The target is an intracellular proteinase inhibitor BsuPI domain-containing protein from a Euryarchaeota archaeon.

Target sequence: MLLVLPTLQGPDRVDPRRGHLVVEMDRTTYGIGELVRFSLYNGKGDAIFLACSAPWVVSRAIEGEWRWVEDHPCEGGAIPLESGATYAASWRSETQNASASLVPVEPGYYRLDVIAFPCPETWDGCRFVDLPAFFWIR

Starting nanobody, numbered sequentially like the target: EVQLVESGGGLVQAGGSLRLSCVASGIISGSFIMAWYRQPPGNERDWVATIFKNEAKAADSVKGRFTVSRDNAKNTLYLQMNSLEPEDTATYYCWDHMLYIWGQGTLVTVSS

Folding the sequences together gives this model.
């Protein structure tokens, strides 16, 4: 009887991300050409939906504006991310030059946006959740 | 300041076609989610179509007739409208999710 109570962990087992969608980066500063790892944790009580296999974009701060620097395909239909589940991905911080060769991106201040949907069937009335994270490449 | 500017609206006969454009005036800010909405005179604003990167969805009422697309090199969102019906008469608005801004709209009138 009392043994059941010890299995109920107190506040130290409460994930501070509970109730939230959380984007986490493995670092806040990366070297030129370094792999950028990140994740989206679904701490909400219900499933959320990713628009596709790569539901994220990367932008660089240029002259006071964000300019989109990542243009990889977003394919597939909505992908469910269940409550308590994590979506993980990585970006090799490279872009194509004029010769279609991959080169490291420019150093600077960057923004990752992860996009999620609270419902599966339509983008109308299913307001997007944009989850930004910021980092440096230097 | 970035503004969204719609163009391409006008008067068209039922069964006709029209292509709307939405251009960000100012510094390009590469938004990955943009949408078209429409508002008939005196009525509520209705969703038409949304594009996320290069993947798009459209409302059932326009599916198969309207196509949303984007030209990233020109920072321009398009709405190709075919087989227009009088019920498509509305002011069409462009929406940018990252900037949380609307365009000023372009009027489309479809006559019988």
């Amino acid at each position: 009887m009392l043994l059941v109570l010890p299995t109920l962990q107190g506040p130290d087992r409460v994930d501070p991300r509970r109730g939230h969608l959380v984007v986490e980066m493995d670092r806040t500063t990366y070297g030129i050409g370094e792999l950028v790892r990140f994740s989206l944790y679904n701490g909400k009580g219900d499933a959320i939906f990713l628009a596709c296999s790569a539901p994220w974009v990367v932008s660089r701060a240029i002259e006071g504006e964000w300019r989109w620097v990542e243009d990889h395909p977003c394919e597939g239909g909505a992908i469910p991310l269940e409550s308590g589940a994590t979506y993980a991905a990585s970006w090799r911080s490279e872009t194509q030059n004029a010769s279609a060769s991959l080169v490291p991106v420019e150093p600077g201040y960057y923004r990752l946006d992860v996009i999620a949907f609270p419902c599966p069937e339509t983008w109308d009335g299913c307001r997007f959740v944009d989850l930004p994270a910021f980092f440096w490449i230097r | 300041e970035v503004q969204l500017v719609e163009s391409g609206g006008g008067l068209v006969q039922a069964g006709g076609s029209l292509r709307l454009s939405c251009v960000a005036s100012g510094i390009i800010s590469g938004s990955f989610i943009m949408a078209w909405y429409r508002q008939p005179p005196g009525n509520e604003r209705d969703w038409v179509a949304t594009i996320f990167k290069n993947e798009a969805k459209a409302a059932d009422s326009v599916k198969g007739r309207f196509t949303v697309s984007r030209d990233n090199a020109k920072n321009t969102l398009y709405l190709q409208m075919n087989s227009l019906e009088p019920e498509d008469t509305a002011t069409y608005y462009c929406w940018d999710h990252m900037l949380y801004i609307w365009g000023q709209g372009t009027l489309v009138t479809v006559s019988s």

Every structure and every change in binding described here was computed, not measured.

## Ile28 and Ile33

We begin with two mutations in the binder's CDR1, Ile28 to Met and Ile33 to Gln. Ile28 had grazed the target's Glu65, while Ile33 lay against its Ile115 and Phe128. Under these mutations, predicted binding was far worse, and the starting design remained the current lead. No reliable pose emerged. A polar amide may have suited that greasy patch poorly, though Met28 could share the blame.

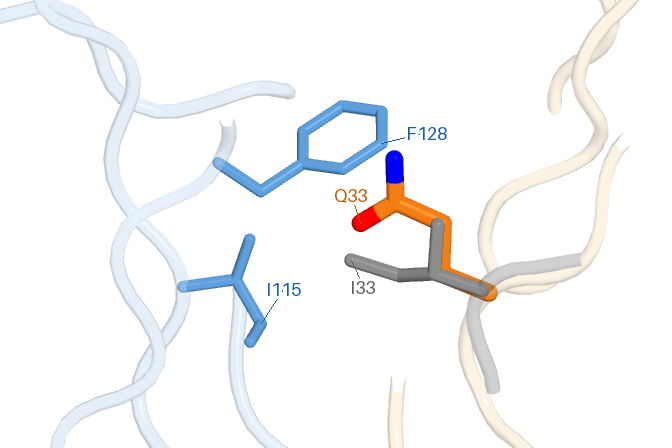
Ile33 to Gln, laid onto the starting pose beside target Ile115 and Phe128, with the old side chain gray, the new one orange and target residues blue. Only one of the repeated predictions is pictured each time, with dashes for its possible hydrogen bonds; the text goes by what most predictions agree on, which may be fewer bonds.

## Ser29 and Phe52

Next came Ser29 to Asn and, in CDR2, Phe52 to Tyr. Ser29 had brushed the target's Glu65 and Trp66; Phe52 nestled among its Ala51, Cys52, Pro55, Cys74, Ile115 and Trp123. For this binder, predicted association was about on par with the current lead, which stayed. Asn29 met target Arg67. Tyr52 kept Cys74, Ile115 and Trp123, reached Val57 and hydrogen-bonded to the Trp56 backbone. Keeping an aromatic ring probably preserved much of the fit.

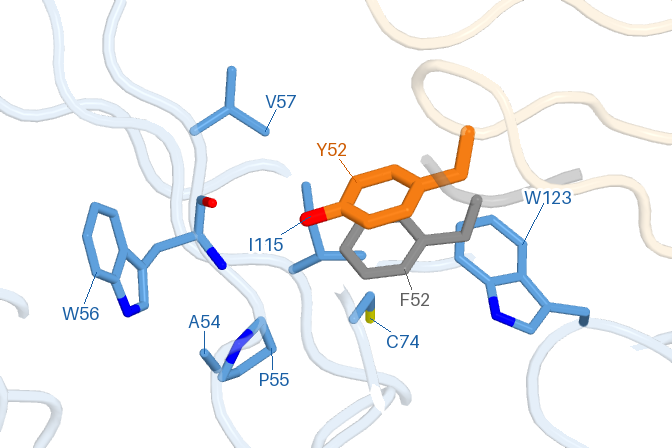
Phe52 to Tyr, with target Trp56, Val57, Cys74, Ile115 and Trp123.

## Ser29, Phe32 and Phe52

This design carried Ser29 to Lys, Phe32 to Ile and Phe52 to Lys. Ser29 was peripheral, Phe32 covered the target's Val57, Trp68, Asp113 and Ile115, and Phe52 filled its pocket. The trio is worth a look, because it severely impaired predicted binding and was dropped. The binder could not be placed with confidence. Burying a charge in that largely nonpolar pocket was a plausible cause.

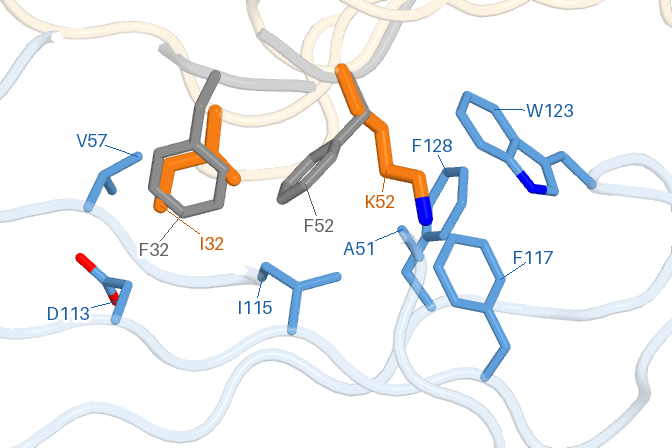
Phe52 to Lys and Phe32 to Ile, laid onto the starting pose near target Val57, Ile115 and Trp123.

## Ile33, Phe52 and Glu55

Now take Ile33 to Ala, Phe52 to Ser and Glu55 to Gln. The first two residues had both leaned on target Ile115, while Glu55 skimmed the target's Cys74, Glu75, Gly76 and Trp123. With these mutations, computed binding was much worse, and the current lead stood. The pose was uncertain. Shrinking two hydrophobic side chains together probably hollowed out the interface.

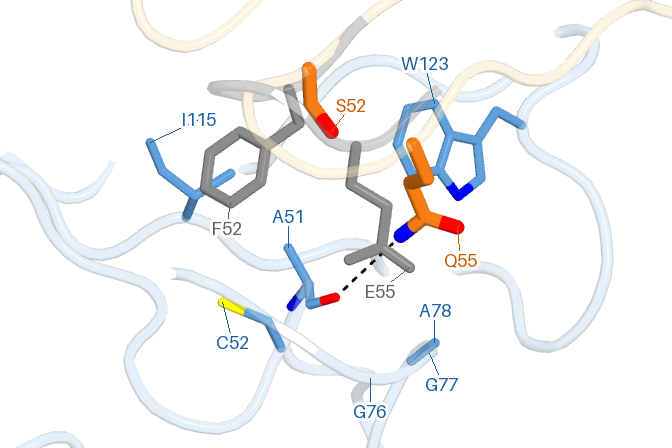
Phe52 to Ser and Glu55 to Gln, with target Ala51, Cys52, Gly76, Ile115 and Trp123.

## Gly30, Phe32 and Met98

Here the mutations were Gly30 to Ser, Phe32 to Pro and, in CDR3, Met98 to Leu. Gly30 had lightly touched target Trp66 and Trp68, Phe32 spanned the surface around Val57, and Met98 grazed Asp113. For this binder, predicted association was favored, and it became the current lead.

Ser30 brushed target Trp68, Pro32 kept only Val57 and Trp68, and Leu98 settled against Trp66. Proline may have stiffened CDR1 while still offering a nonpolar face, but no mutation was tested alone.

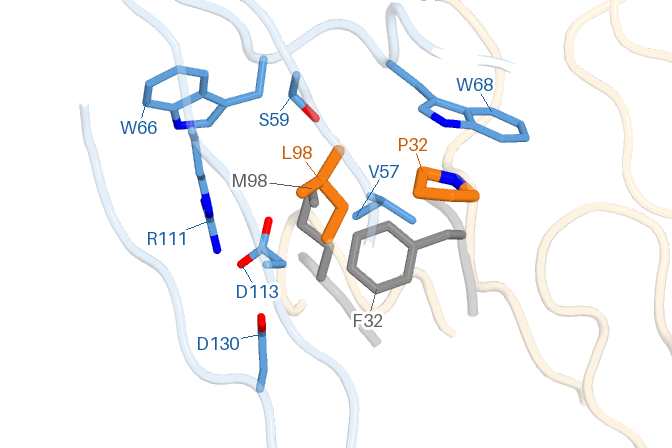
Phe32 to Pro and Met98 to Leu, with target Val57, Trp66, Trp68 and Asp113.

## Ser29, Thr50 and Lys53

On that background came Ser29 to Tyr, Thr50 to Phe and Lys53 to Met. Ser29 now hydrogen-bonded to the target's Trp68 backbone, and Thr50 touched its Trp123. Lys53 hydrogen-bonded to the target backbone at Ala54, Trp56 and His72 and formed a salt bridge with Glu70. The set deserves attention because it weakened predicted binding, and it was not kept.

Tyr29 only grazed target Trp66, while Phe50 reached Phe117, Trp123 and Phe128. Met53 lay against Val57, Trp68, Asp71 and His72 but had no amine for the polar bonds. The added packing apparently could not repay their loss.

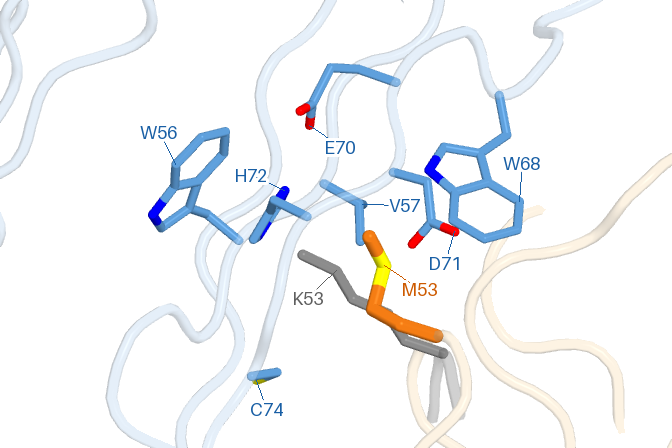
Lys53 to Met, with target Trp56, Trp68, Glu70, Asp71 and His72.

## Pro32, Ile33 and Tyr100

Consider Pro32 to Gly, Ile33 to Leu and Tyr100 to Glu. Pro32 had rested on target Val57 and Trp68, Ile33 on Ile115 and Phe128, and Tyr100 hydrogen-bonded to Asp130. Under these mutations, modelled binding was worse, so the current lead held. Leu33 kept the same partners, but Gly32 scarcely reached Val57 and Glu100 had no stable contact. A looser loop, or an acid near target Asp130, may have contributed.

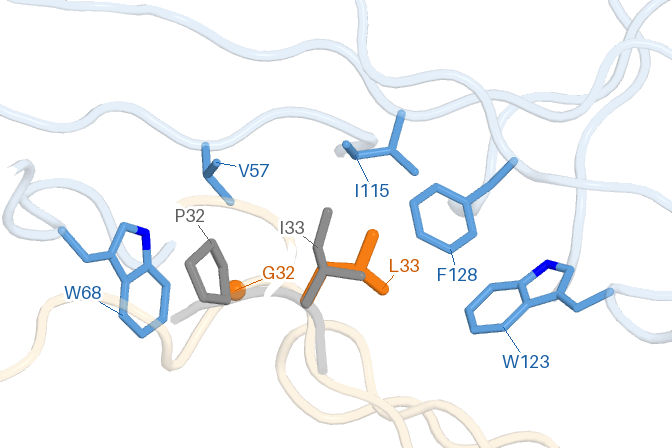
Ile33 to Leu and Pro32 to Gly, with target Val57, Trp68, Ile115 and Phe128.

## Ile33 and Tyr100

This design paired Ile33 to Leu with Tyr100 to Phe, changing the binder's contacts with the target's Ile115 and Phe128 patch and with its Asp130. Predicted association was disfavored relative to the current lead, and the pair was discarded. Leu33 again held the patch, while Phe100, lacking a hydroxyl, merely brushed Asp130. The missing hydrogen bond or leucine's different shape could explain both this design and the previous one.

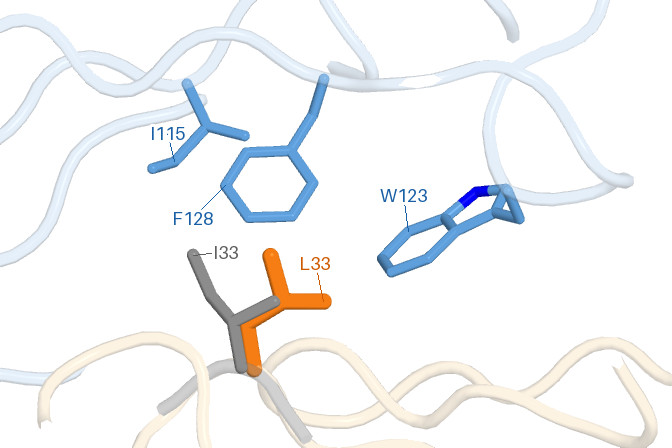
Ile33 to Leu, with target Ile115, Trp123 and Phe128.

## Lys57, His97 and Leu99

We turn to Lys57 to Phe, His97 to Phe and Leu99 to Glu. Lys57 had lain along target Trp123, His97 met Phe128 and Asp130, and Leu99 had no lasting contact. These are worth a look, because they improved predicted binding and gave us a new current lead.

Phe57 contacted target Ala51 and Trp123, and Phe97 contacted Trp123 and Phe128. The binder's Ile33 also reached Trp123, while Glu99 stayed unengaged. Surrounding the target's aromatic rings with nonpolar surface probably helped, although we cannot apportion the credit.

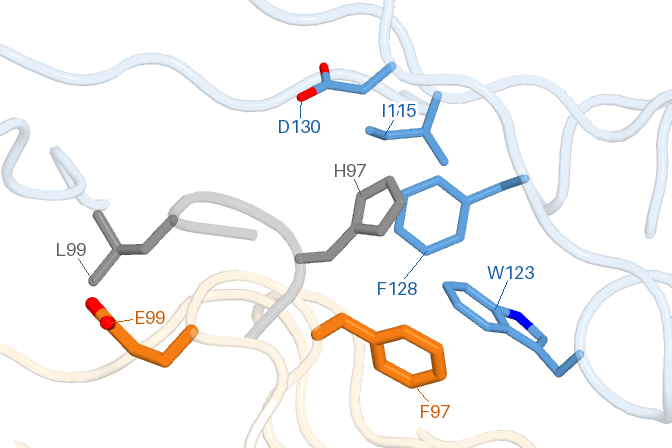
His97 to Phe and Leu99 to Glu, with target Trp123, Phe128 and Asp130.

## Pro32 and Glu55

Then came Pro32 to Ile and Glu55 to Arg. Pro32 sat on target Val57 and Trp68, and Glu55 skimmed Cys74 and Glu75. Under this pair, predicted binding was far worse, and neither was retained. Ile32 kept proline's partners, and Arg55 hydrogen-bonded to the target backbone at Cys74 and Gly76. But the binder shifted, its Ser29 and Ser30 leaving target Arg67 and Trp68, and its Lys53 losing a salt bridge to Asp71. The new bonds seemingly came at the expense of the overall fit.

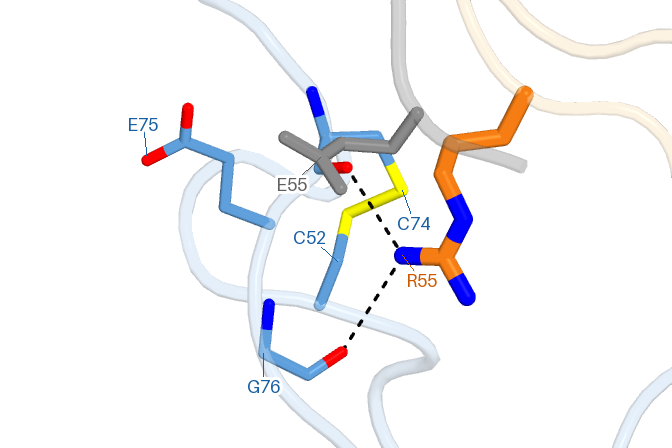
Glu55 to Arg, with target Cys52, Cys74, Glu75 and Gly76.

## Pro32, Thr50 and Phe57

The next design combined Pro32 to Glu, Thr50 to Leu and Phe57 to Ile. Pro32 had faced target Val57 and Trp68, while Thr50 and Phe57 both touched Trp123. For this binder, computed association was strongly disfavored, leaving the current lead in place. No dependable pose was found. A charge against nonpolar residues, or disturbed packing around Trp123, might have been responsible.

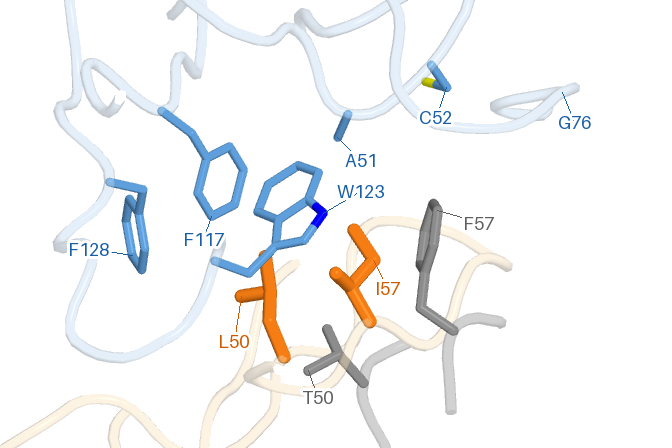
Phe57 to Ile and Thr50 to Leu, with target Ala51, Trp123 and Phe128.

## Ile28 and Ser30

Back in CDR1, we have Ile28 to Val and Ser30 to Glu. Ile28 now grazed target Arg67, and Ser30 rested on Trp68. This pair is of interest because it hardly moved predicted binding, and the current lead stayed. Val28 had no steady partner, and Glu30 kept Trp68. The binder's Lys53 traded its salt bridge from target Asp71 to Glu70, and gains and losses may simply have balanced.

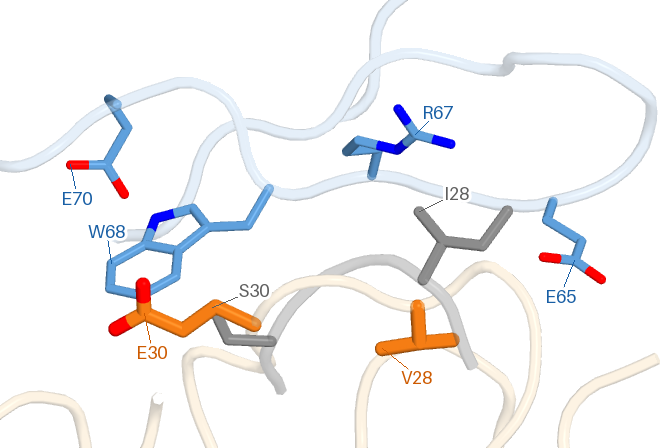
Ser30 to Glu and Ile28 to Val, with target Glu65, Arg67, Trp68 and Glu70.

## Ile28 and Glu55

Now consider Ile28 to Thr and Glu55 to Ala. Both old residues had made only glancing contacts, Ile28 with target Arg67, and Glu55 with Cys74 and Glu75. Under these mutations, predicted binding was better, and this became the current lead.

Thr28 hydrogen-bonded to target Glu65, Ala55 tucked against Cys74, and the binder's Phe52 gained Trp56. A hydroxyl suits a carboxylate, and alanine removed an acid from beside target Glu75, so either mutation could have helped.

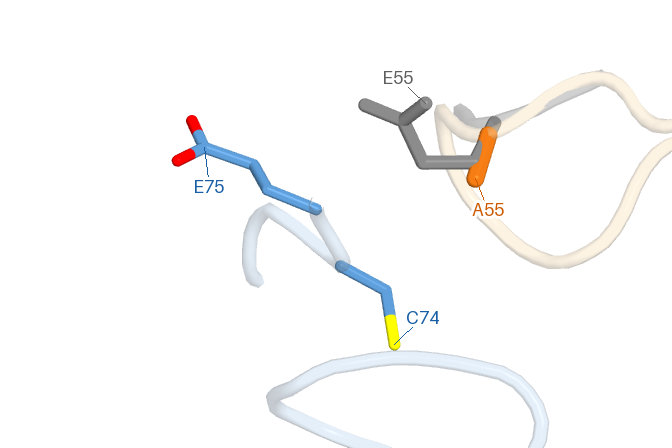
Glu55 to Ala, with target Cys74 and Glu75.

## Ile33, Phe52 and Phe97

This design made Ile33 to Phe, Phe52 to Leu and Phe97 to Leu. All three old residues had touched target Trp123, with Phe52 also reaching across the pocket from Pro55 to Ile115. Predicted association was disfavored, and the design was set aside. The pose moved, and none of the replacements held Trp123. Phe33 kept target Ile115 and Phe128, Leu52 kept only Cys74, and Leu97 moved toward Val57, Arg111, Asp113 and Asp130. Shape evidently mattered as well as hydrophobicity.

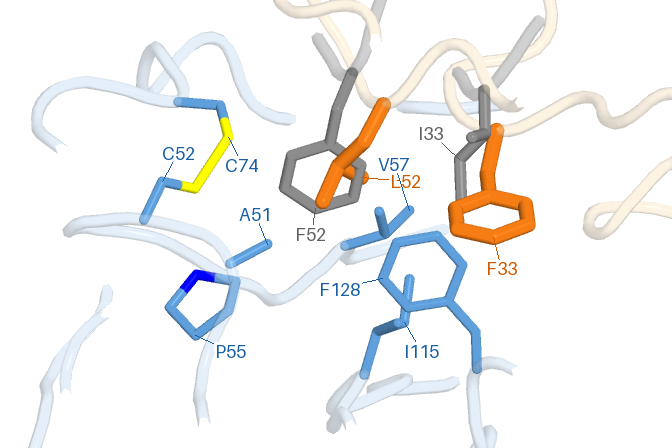
Phe52 to Leu and Ile33 to Phe, with target Pro55, Cys74, Ile115 and Phe128.

## Thr28, Pro32 and Ile33

Here we have Thr28 to Asp, Pro32 to Phe and Ile33 to Met. Thr28 had bonded to target Glu65, Pro32 lay on Val57 and Trp68, and Ile33 met Ile115, Trp123 and Phe128. These merit a look because they greatly impaired predicted binding, and they were not carried forward.

Asp28 formed a salt bridge with target Arg67, Phe32 kept proline's partners, and Met33 lost Trp123. The binder shifted, and its Ser29 and Ser30 lost their contacts. The bulkier Phe32, or repulsion between Asp28 and target Glu65, may have displaced the loop.

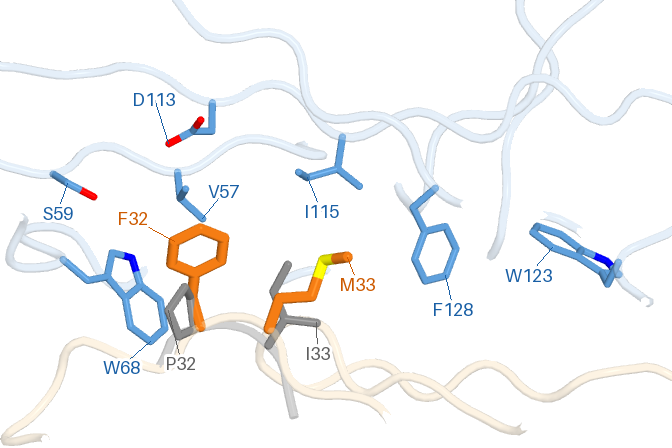
Pro32 to Phe and Ile33 to Met, with target Val57, Trp68, Ile115, Trp123 and Phe128.

The best design overall was therefore the one that introduced Thr28 and Ala55, also carrying Ser30, Pro32, Phe57, Phe97, Leu98 and Glu99. It was predicted to bind far better than the start, with a confidently modelled interface.

Final sequence: EVQLVESGGGLVQAGGSLRLSCVASGITSSSPIMAWYRQPPGNERDWVATIFKNAAFAADSVKGRFTVSRDNAKNTLYLQMNSLEPEDTATYYCWDFLEYIWGQGTLVTVSS

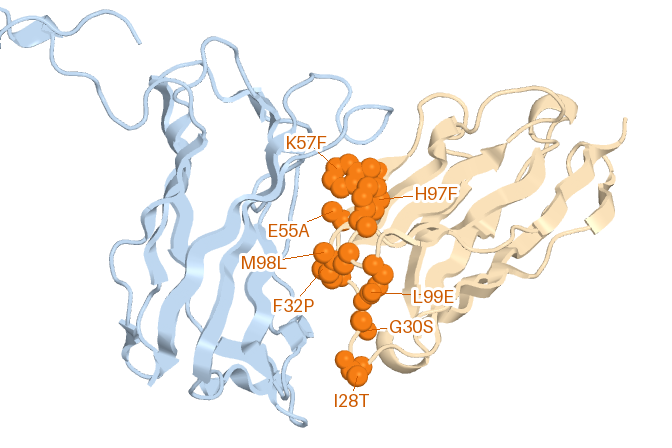
The whole final complex, with the target pale blue, the binder pale orange and side chains that differ from the start as orange spheres.

So what did this target want? The predictions favored an aromatic ring at binder position 52, in the pocket lined by target Pro55, Cys74, Ile115 and Trp123. They favored Ile33, Phe57 and Phe97 around the target's Trp123 and Phe128, and Lys53 bonding to its backbone. Toward the edges, they favored compact residues: Pro32 on target Val57 and Trp68, Thr28 beside Glu65, and Ala55 against Cys74.

They disfavored designs that put charged or small residues at binder position 52, replaced Ile33, Pro32 or Lys53, or removed the Tyr100 hydroxyl. New polar bonds did not rescue a shifted pose. Since every design changed several residues, these preferences rest on combinations of mutations.